Shaping a minibinder against a DUF1330 protein

The starting design is a 66-residue minibinder that rests mainly on its third helix against a DUF1330 domain-containing protein from Actinomycetospora. All structures and binding outcomes here are computed from modelled interfaces, not measured.

Target sequence: MPYTHLDPRRLHAIDGVPTGEPVTMLNLVRFREQADYGPDSSHEPCSGRTAYLERYVPAFRAIAPTFGGASPVYLGDAHDLLVGPDDERWDLVALMRYPDLPSLQAFLDDERYLREAAPHRVAALADWRFQVTSAR

Starting design: MLDYYDQLEERAEAIRAMAREQGSVTKAEAKARFPGITEKDLLLIKQILEYDDPEIRAGKNRILAE

The two are predicted to dock like this:
Amino acid sequence: MPYTHLDPRRLHAIDGVPTGEPVTMLNLVRFREQADYGPDSSHEPCSGRTAYLERYVPAFRAIAPTFGGASPVYLGDAHDLLVGPDDERWDLVALMRYPDLPSLQAFLDDERYLREAAPHRVAALADWRFQVTSAR
Amino acid sequence: MLDYYDQLEERAEAIRAMAREQGSVTKAEAKARFPGITEKDLLLIKQILEYDDPEIRAGKNRILAE
Repeated sequence: MPYTHLDPRRLHAIDGVPTGEPVTMLNLVRFREQADYGPDSSHEPCSGRTAYLERYVPAFRAIAPTFGGASPVYLGDAHDLLVGPDDERWDLVALMRYPDLPSLQAFLDDERYLREAAPHRVAALADWRFQVTSAR
Repeated sequence: MLDYYDQLEERAEAIRAMAREQGSVTKAEAKARFPGITEKDLLLIKQILEYDDPEIRAGKNRILAE
């Protein structure tokens, strides 16, 4: 079952993250072949990969400094899934570090992020996993 | 006392009920129903509705359109 939307209720119910410590978010993403902005969009047609890398990522980078920034710890093309359901596949793996949980929460609730970045992510992705982690 | 996100969920439920009754809900209709509701509130409510409802995700009812 594909998941491409973030639930603000779950974002603000995160438990167990150490106070004052960085949060690293694991992203597993699969791109749509064609980005899907819905029937009312004025965006020029493009692939999901282009919408993500050339529209979402720049918007993300423009906004993130206001909230203390987000640093790529790792970015990689995903290849074979050696253990998992037969039809599960991913295109990109990203580990993105944020200064702390409140900074992550404020960023993802930000009006600019919600208006200018999130629509590109939703249009670009066929599936997504967004796992909260903290360092051992 | 309800926190901000509990209040957003209550408003999202009310907007969903309006959409079921009248077929769609625009931003203007939501603002008329909830005086003082902000653009940020509506963006977060739209995310809640899209998360919960596959038909809204698919663009049916054009929830909270301009």

Along that helix, binder K40, L43, L44, Q47 and I48 cover a patch that includes target P8, D109 and L114, while binder Y51 hydrogen-bonds to target R10. From the first helix, binder Y5 hydrogen-bonds to target H12 and D109. Binder E9 and D52 form salt bridges with target R9, and binder R62 with target D40. Each variant is made from the working design, the best so far, and compared with it.

The first variant, I to V at position 48 and D to N at position 52, is predicted to underperform the working design badly. Binder I48 lay against target P8 and R9, and D52 paired with that arginine. Trimming one and neutralizing the other might loosen this patch, but no reliable pose emerges to show it.

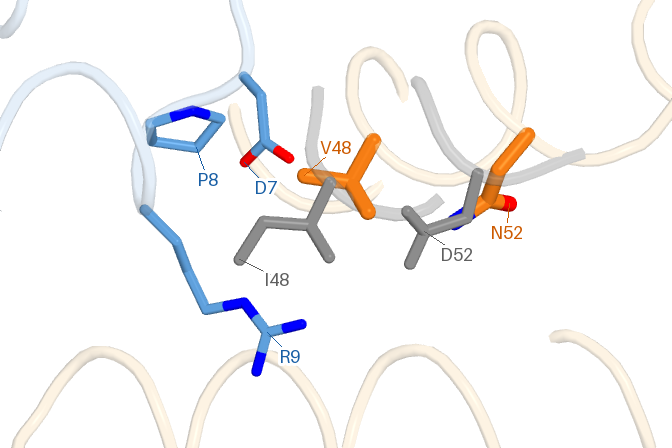
I to V at 48 and D to N at 52 near target D7, P8 and R9, with old side chains gray, new ones orange and target residues blue. Dashes in these pictures mark polar contacts in a single prediction; only those that persist from model to model count as bonds in the text.

With L to Q at position 44 and K to E at position 60 in place, predicted binding stays about level. Binder Q44 keeps the leucine's packing on target P8 and L114, and its amide hydrogen-bonds to target D109. Position 60 makes no lasting contact either way. The working design is unchanged.

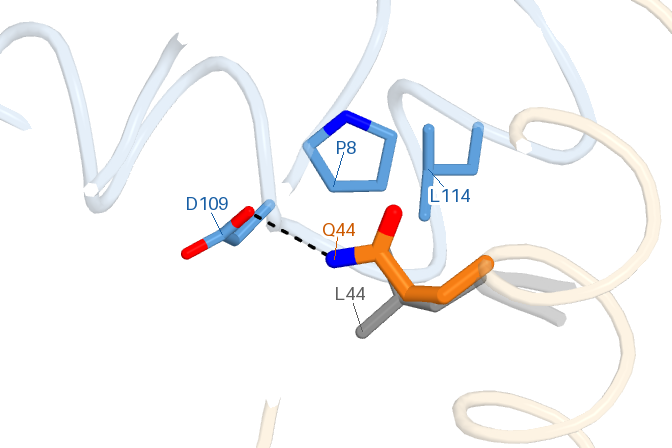
L to Q at 44, with target P8, D109 and L114.

For Y to W at position 5 and E to F at position 39, the computed verdict is roughly neutral, and neither is kept. Binder W5 covers target P8, R9 and H12 but lacks the tyrosine's hydrogen bonds, while binder F39 settles against target E111. New packing may offset the lost bonds.

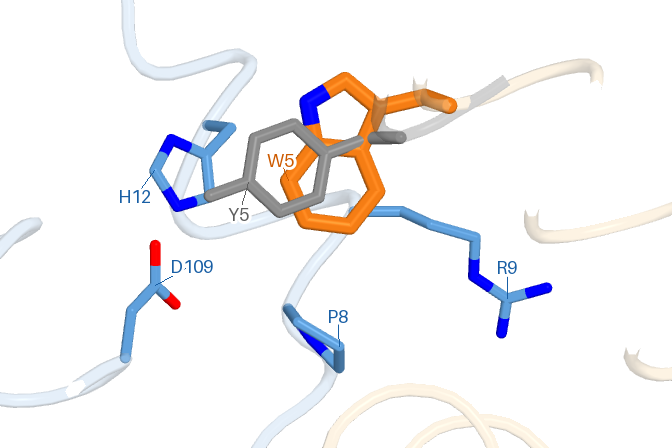
Y to W at 5, with target P8, R9, H12 and D109.

Against the working design, a variant with K to L at position 40, Q to N at 47, I to R at 48 and E to P at 50 ranks far lower for predicted binding. It has no dependable pose. Proline may disrupt the binding helix, and binder R48 would sit near the like-charged target R9, but the causes cannot be separated.

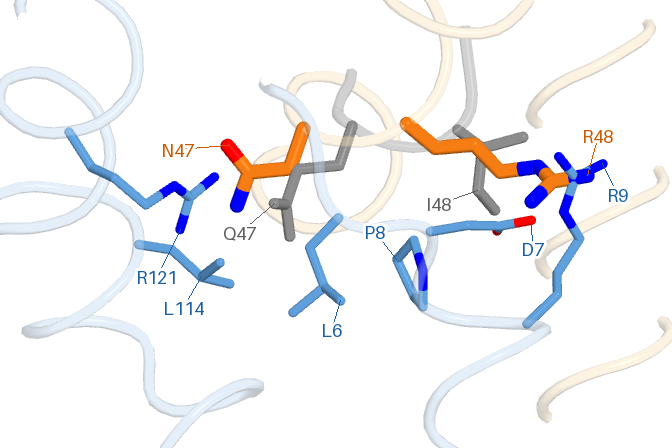
I to R at 48 and Q to N at 47, laid onto the earlier pose near target P8, R9 and L114.

Examining K to E at position 40, Y to T at 51, D to E at 52 and R to L at 57 gives a large predicted loss. Where the binder sits becomes uncertain. Plausibly, binder E40 repels target D109, and T51 is too short to reach target R10 as the tyrosine did.

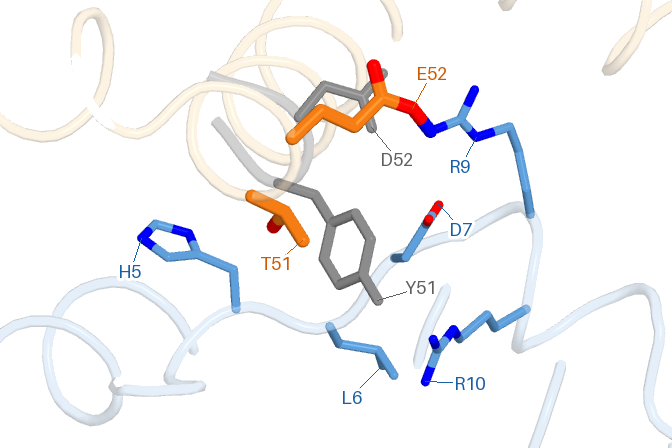
Y to T at 51 and D to E at 52, near target D7, R9 and R10.

Carrying Y to N at position 5, E to D at 9, Y to R at 51 and D to K at 52, the binder is expected to bind far less readily. It docks differently: binder N5 moves to the target's N-terminus and binder R51 pairs with target D36. Losing the tyrosines and the salt bridges to target R9 probably undoes the original fit.

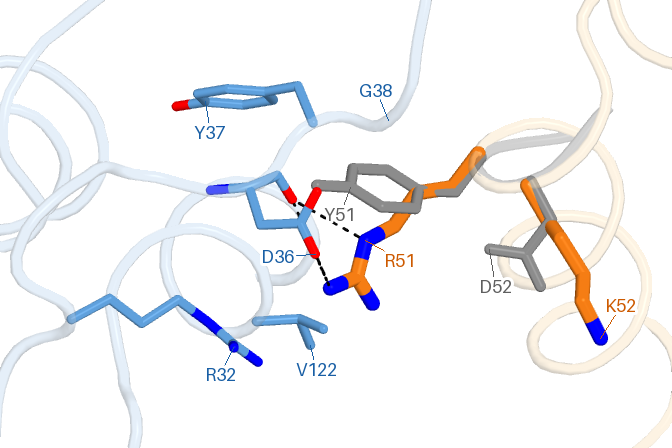
Y to R at 51 and D to K at 52 near target R32, D36 and Y37, with the old binder laid onto the new pose.

A variant with E to A at position 50 and D to N at position 52 is predicted to outperform the working design, and takes its place. Binder A50 still touches target H5, while N52 gives up the salt bridge to target R9 and meets target M1. Binder K40 and Q47 gain hydrogen bonds to the backbone of target D109 and L6, respectively. Shedding acidic groups near target D7 may help the helix settle, though neither replacement can be credited alone.

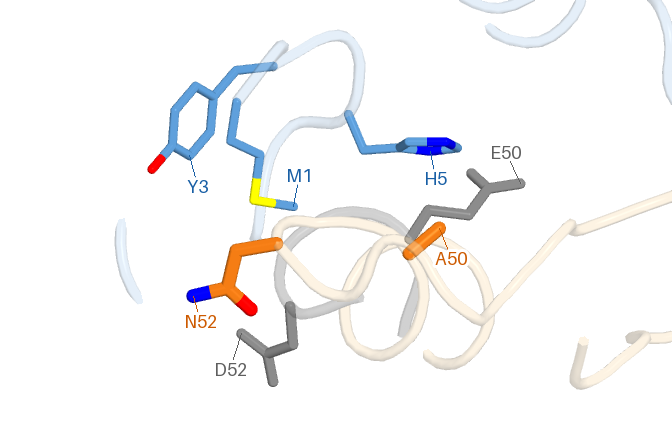
D to N at 52 and E to A at 50 near target M1, Y3 and H5, with the old binder laid onto the new pose.

With I to V at position 48 and N to D at position 52 in place, predicted binding falls. Binder V48 touches target P8 as isoleucine did. Binder D52 regains its salt bridge to target R9 but also lies close to the acidic target D7, a repulsion that may outweigh it.

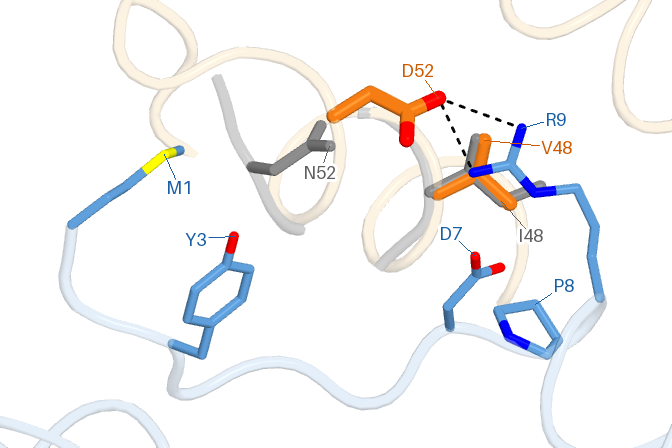
I to V at 48 and N to D at 52, with target D7, P8 and R9.

A to L at position 50 and Y to M at position 51 are together computed to be strongly destabilizing for binding. Binder L50 stays on target H5. Binder Y51 had lain against target Y3, D7 and R10 and hydrogen-bonded to R10, whereas methionine touches only D7. The missing ring and hydroxyl are the likelier cause, although binder Q47 also loses its backbone hydrogen bond.

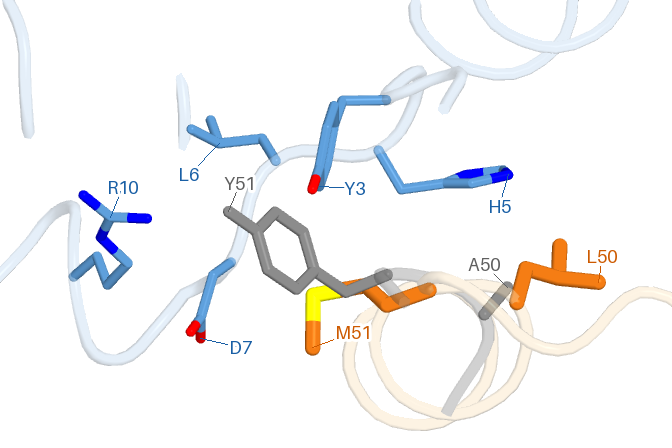
Y to M at 51 and A to L at 50, with target Y3, H5, D7 and R10.

Compared with the working design, K to E at position 40 with Q to F at position 47 ranks far lower for predicted binding, with no trustworthy pose. Both original side chains hydrogen-bonded to target backbone. Phenylalanine cannot do so, and glutamate would bring negative charge toward target D109 and E111.

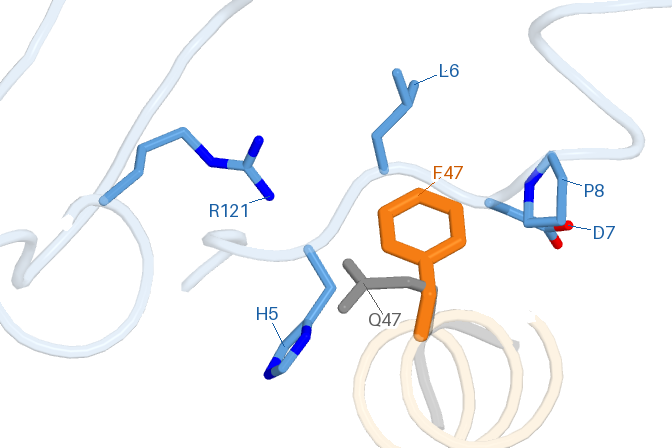
Q to F at 47, laid onto the earlier pose near target H5, L6 and P8.

For E to M at position 9 and L to N at position 43, the modelled result is a large loss of binding. Binder M9 still lies against target R9 but cannot form a salt bridge. The small, polar binder N43 only grazes target L114 and R115, which leucine covered. Either loss could matter.

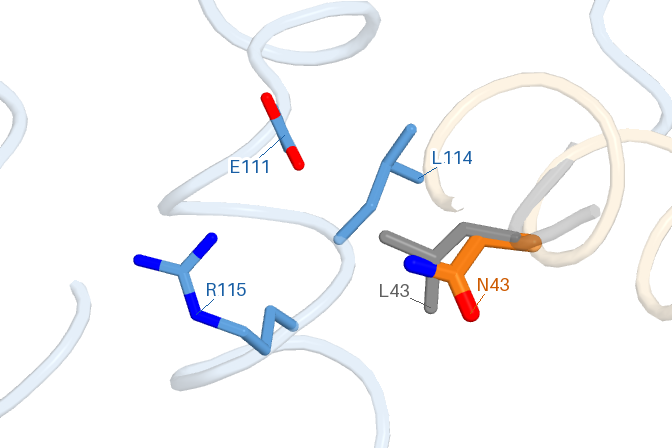
L to N at 43, with target E111, L114 and R115.

Given E to D at position 39, L to V at 43, Y to S at 51 and G to L at 59, the binder is expected to bind much less readily. No convincing pose forms. Binder positions 39 and 59 were marginal, so suspicion falls on the shortened side chains at 43, facing target L114, and 51, facing target R10.

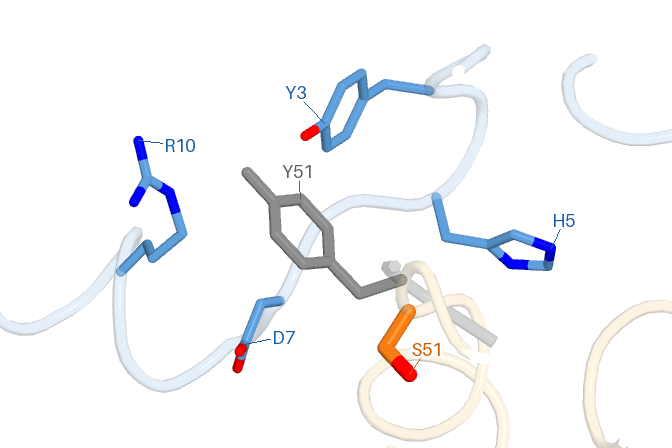
Y to S at 51, laid onto the earlier pose near target Y3, D7 and R10.

A variant with E to Q at position 39, K to M at 40, R to V at 57 and A to G at 58 is predicted to underperform the working design by far. Its placement is unresolved. It removes the amine of binder K40, which bonded to the backbone of target D109, and the charge of binder R57, which by now pairs with target D36. Both are plausible contributors.

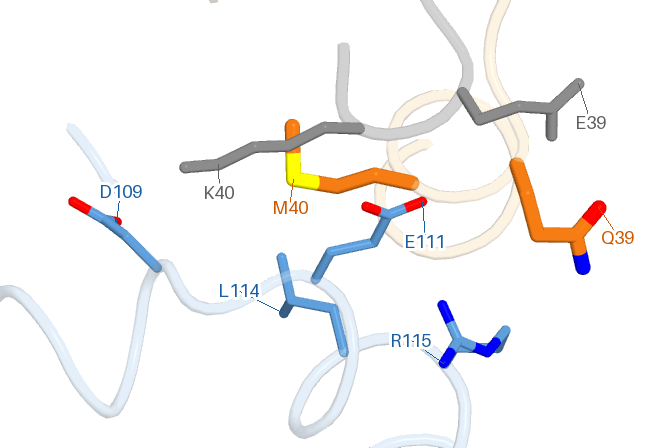
K to M at 40 and E to Q at 39, near target D109, E111 and R115.

With E to A at position 39 and L to F at position 43 in place, predicted binding holds about steady, and the working design stands. Binder F43 covers target L114 and R115 and extends to E111, while position 39 remains peripheral. There seems to be room for a larger hydrophobic group at 43.

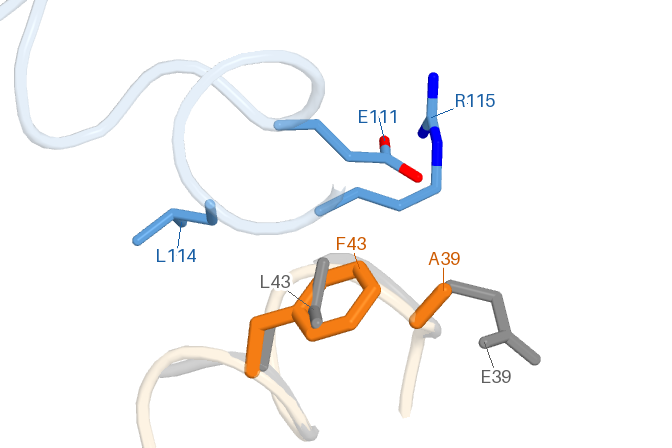
L to F at 43 and E to A at 39, with target E111, L114 and R115.

The computed verdict on L to I at position 43 and N to Y at position 52 is destabilizing for binding. Binder I43 keeps target L114 but loses R115, perhaps because it branches closer to the backbone. Binder Y52 trades target M1 for packing and a hydrogen bond at target D7. Their separate effects are unknown.

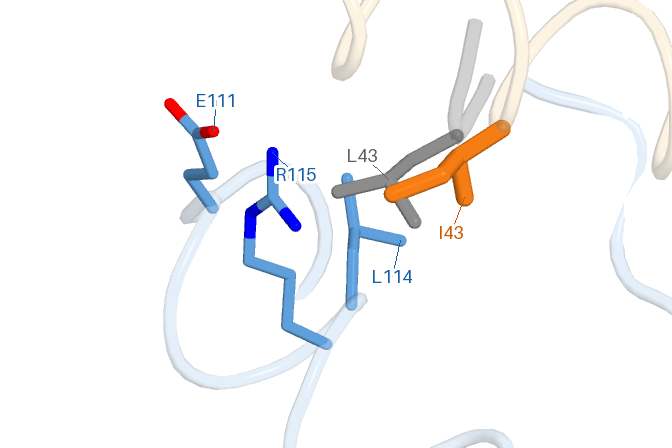
L to I at 43, with target E111, L114 and R115.

Set against the working design, L to Q at position 44 with E to Q at position 66 ranks higher for predicted binding, and both are carried forward. Binder Q44 again adds a hydrogen bond to target D109 while staying against target P8 and L114. Position 66 has no persistent contact, so the bond is the likelier explanation. Yet Q44 appeared in a neutral variant earlier, so any benefit seems to depend on context.

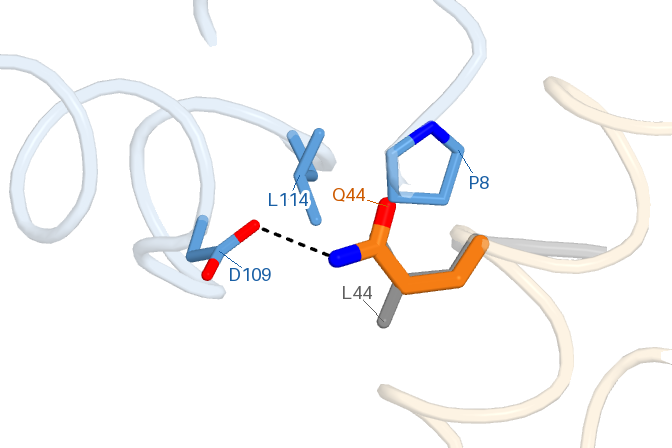
L to Q at 44, beside target P8, D109 and L114.

Examining R to K at position 16, I to V at 48, G to A at 59 and K to E at 60 gives a predicted gain, and this becomes the working design. Binder K16 stays off the interface, V48 keeps target P8, and A59 brushes target Y37 to P39. Where lysine only skimmed target D40, binder E60 bonds backbone to backbone with target Y37, hydrogen-bonds to target H43 and rests on target P119. Binder N61 gains a bond to the backbone of target D40, though binder Y5 loses its bond to target D109.

The newly seated loop may explain the gain, but E60 made no such contacts in its earlier variant. Likewise, binder V48 and N52 now coexist although they fared badly in the starting design, a difference the contacts do not explain.

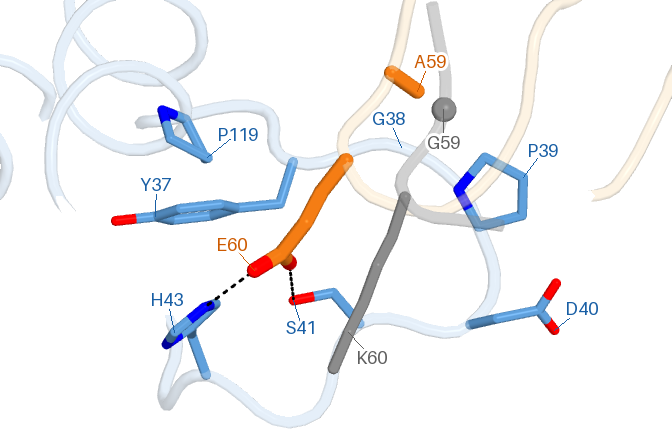
K to E at 60 and G to A at 59, with target Y37, P39, D40, H43 and P119.

With E to R at position 60 and N to D at position 61, the binder is expected to bind far less readily. The pose shifts. Binder R60 leaves target H43 to pair with target D36, close to the like-charged target R32. Binder D61 loses target D40, perhaps through repulsion, and the salt bridges of binder R57 and R62 disappear.

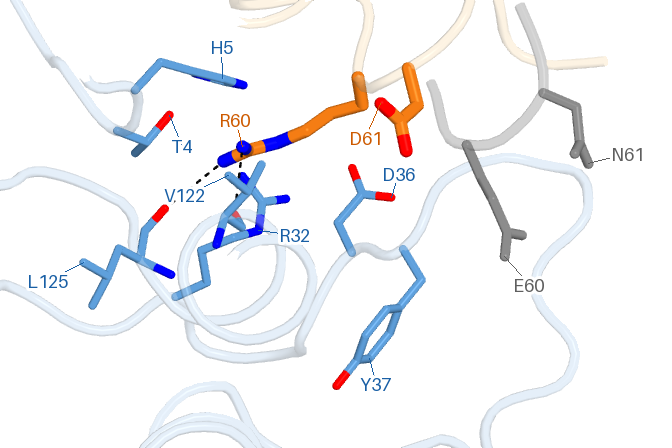
E to R at 60 and N to D at 61 near target R32, D36 and V122, with the old binder laid onto the new pose.

The best design is therefore the one that added K16, V48, A59 and E60 to the binder's Q44, A50, N52 and Q66. It is predicted to bind far better than the starting design, with a confidently modelled interface.

Final design: MLDYYDQLEERAEAIKAMAREQGSVTKAEAKARFPGITEKDLLQIKQVLAYNDPEIRAAENRILAQ

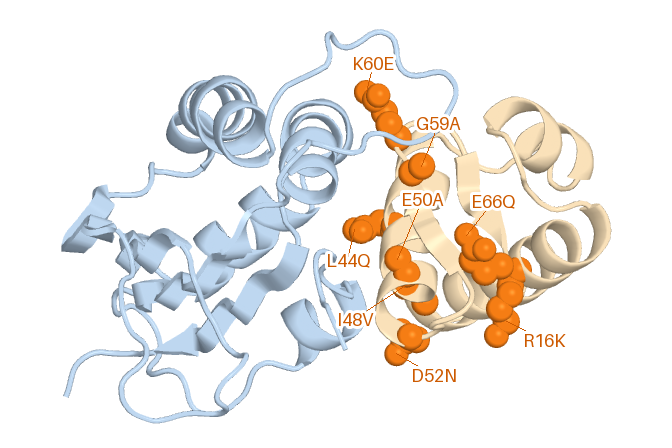
The final complex, with the target pale blue, the binder pale orange and side chains that differ from the start as orange spheres.

The predictions favor a binder whose third helix combines packing with well-placed hydrogen bonds: lysine at 40 by target D109, leucine or phenylalanine at 43 over target L114 and R115, glutamine at 44 and 47 reaching target D109 and the L6 backbone, and tyrosine at 51 against target R10. Alanine at 50 and neutral asparagine at 52 suit the surface near target H5 and D7. The first helix supplies an aromatic ring at 5 by target H12 and glutamate at 9 for target R9. Further along, binder R57 and R62 pair with target D36 and D40, while binder E60 and N61 hold the same target loop.

The predictions disfavor losing the lysine at 40 or the tyrosine at 51, small or beta-branched residues at 43, charge at 52, and arginine at 60 with aspartate at 61. Because every variant combined replacements, these preferences are inferences, best supported where the same pattern recurs.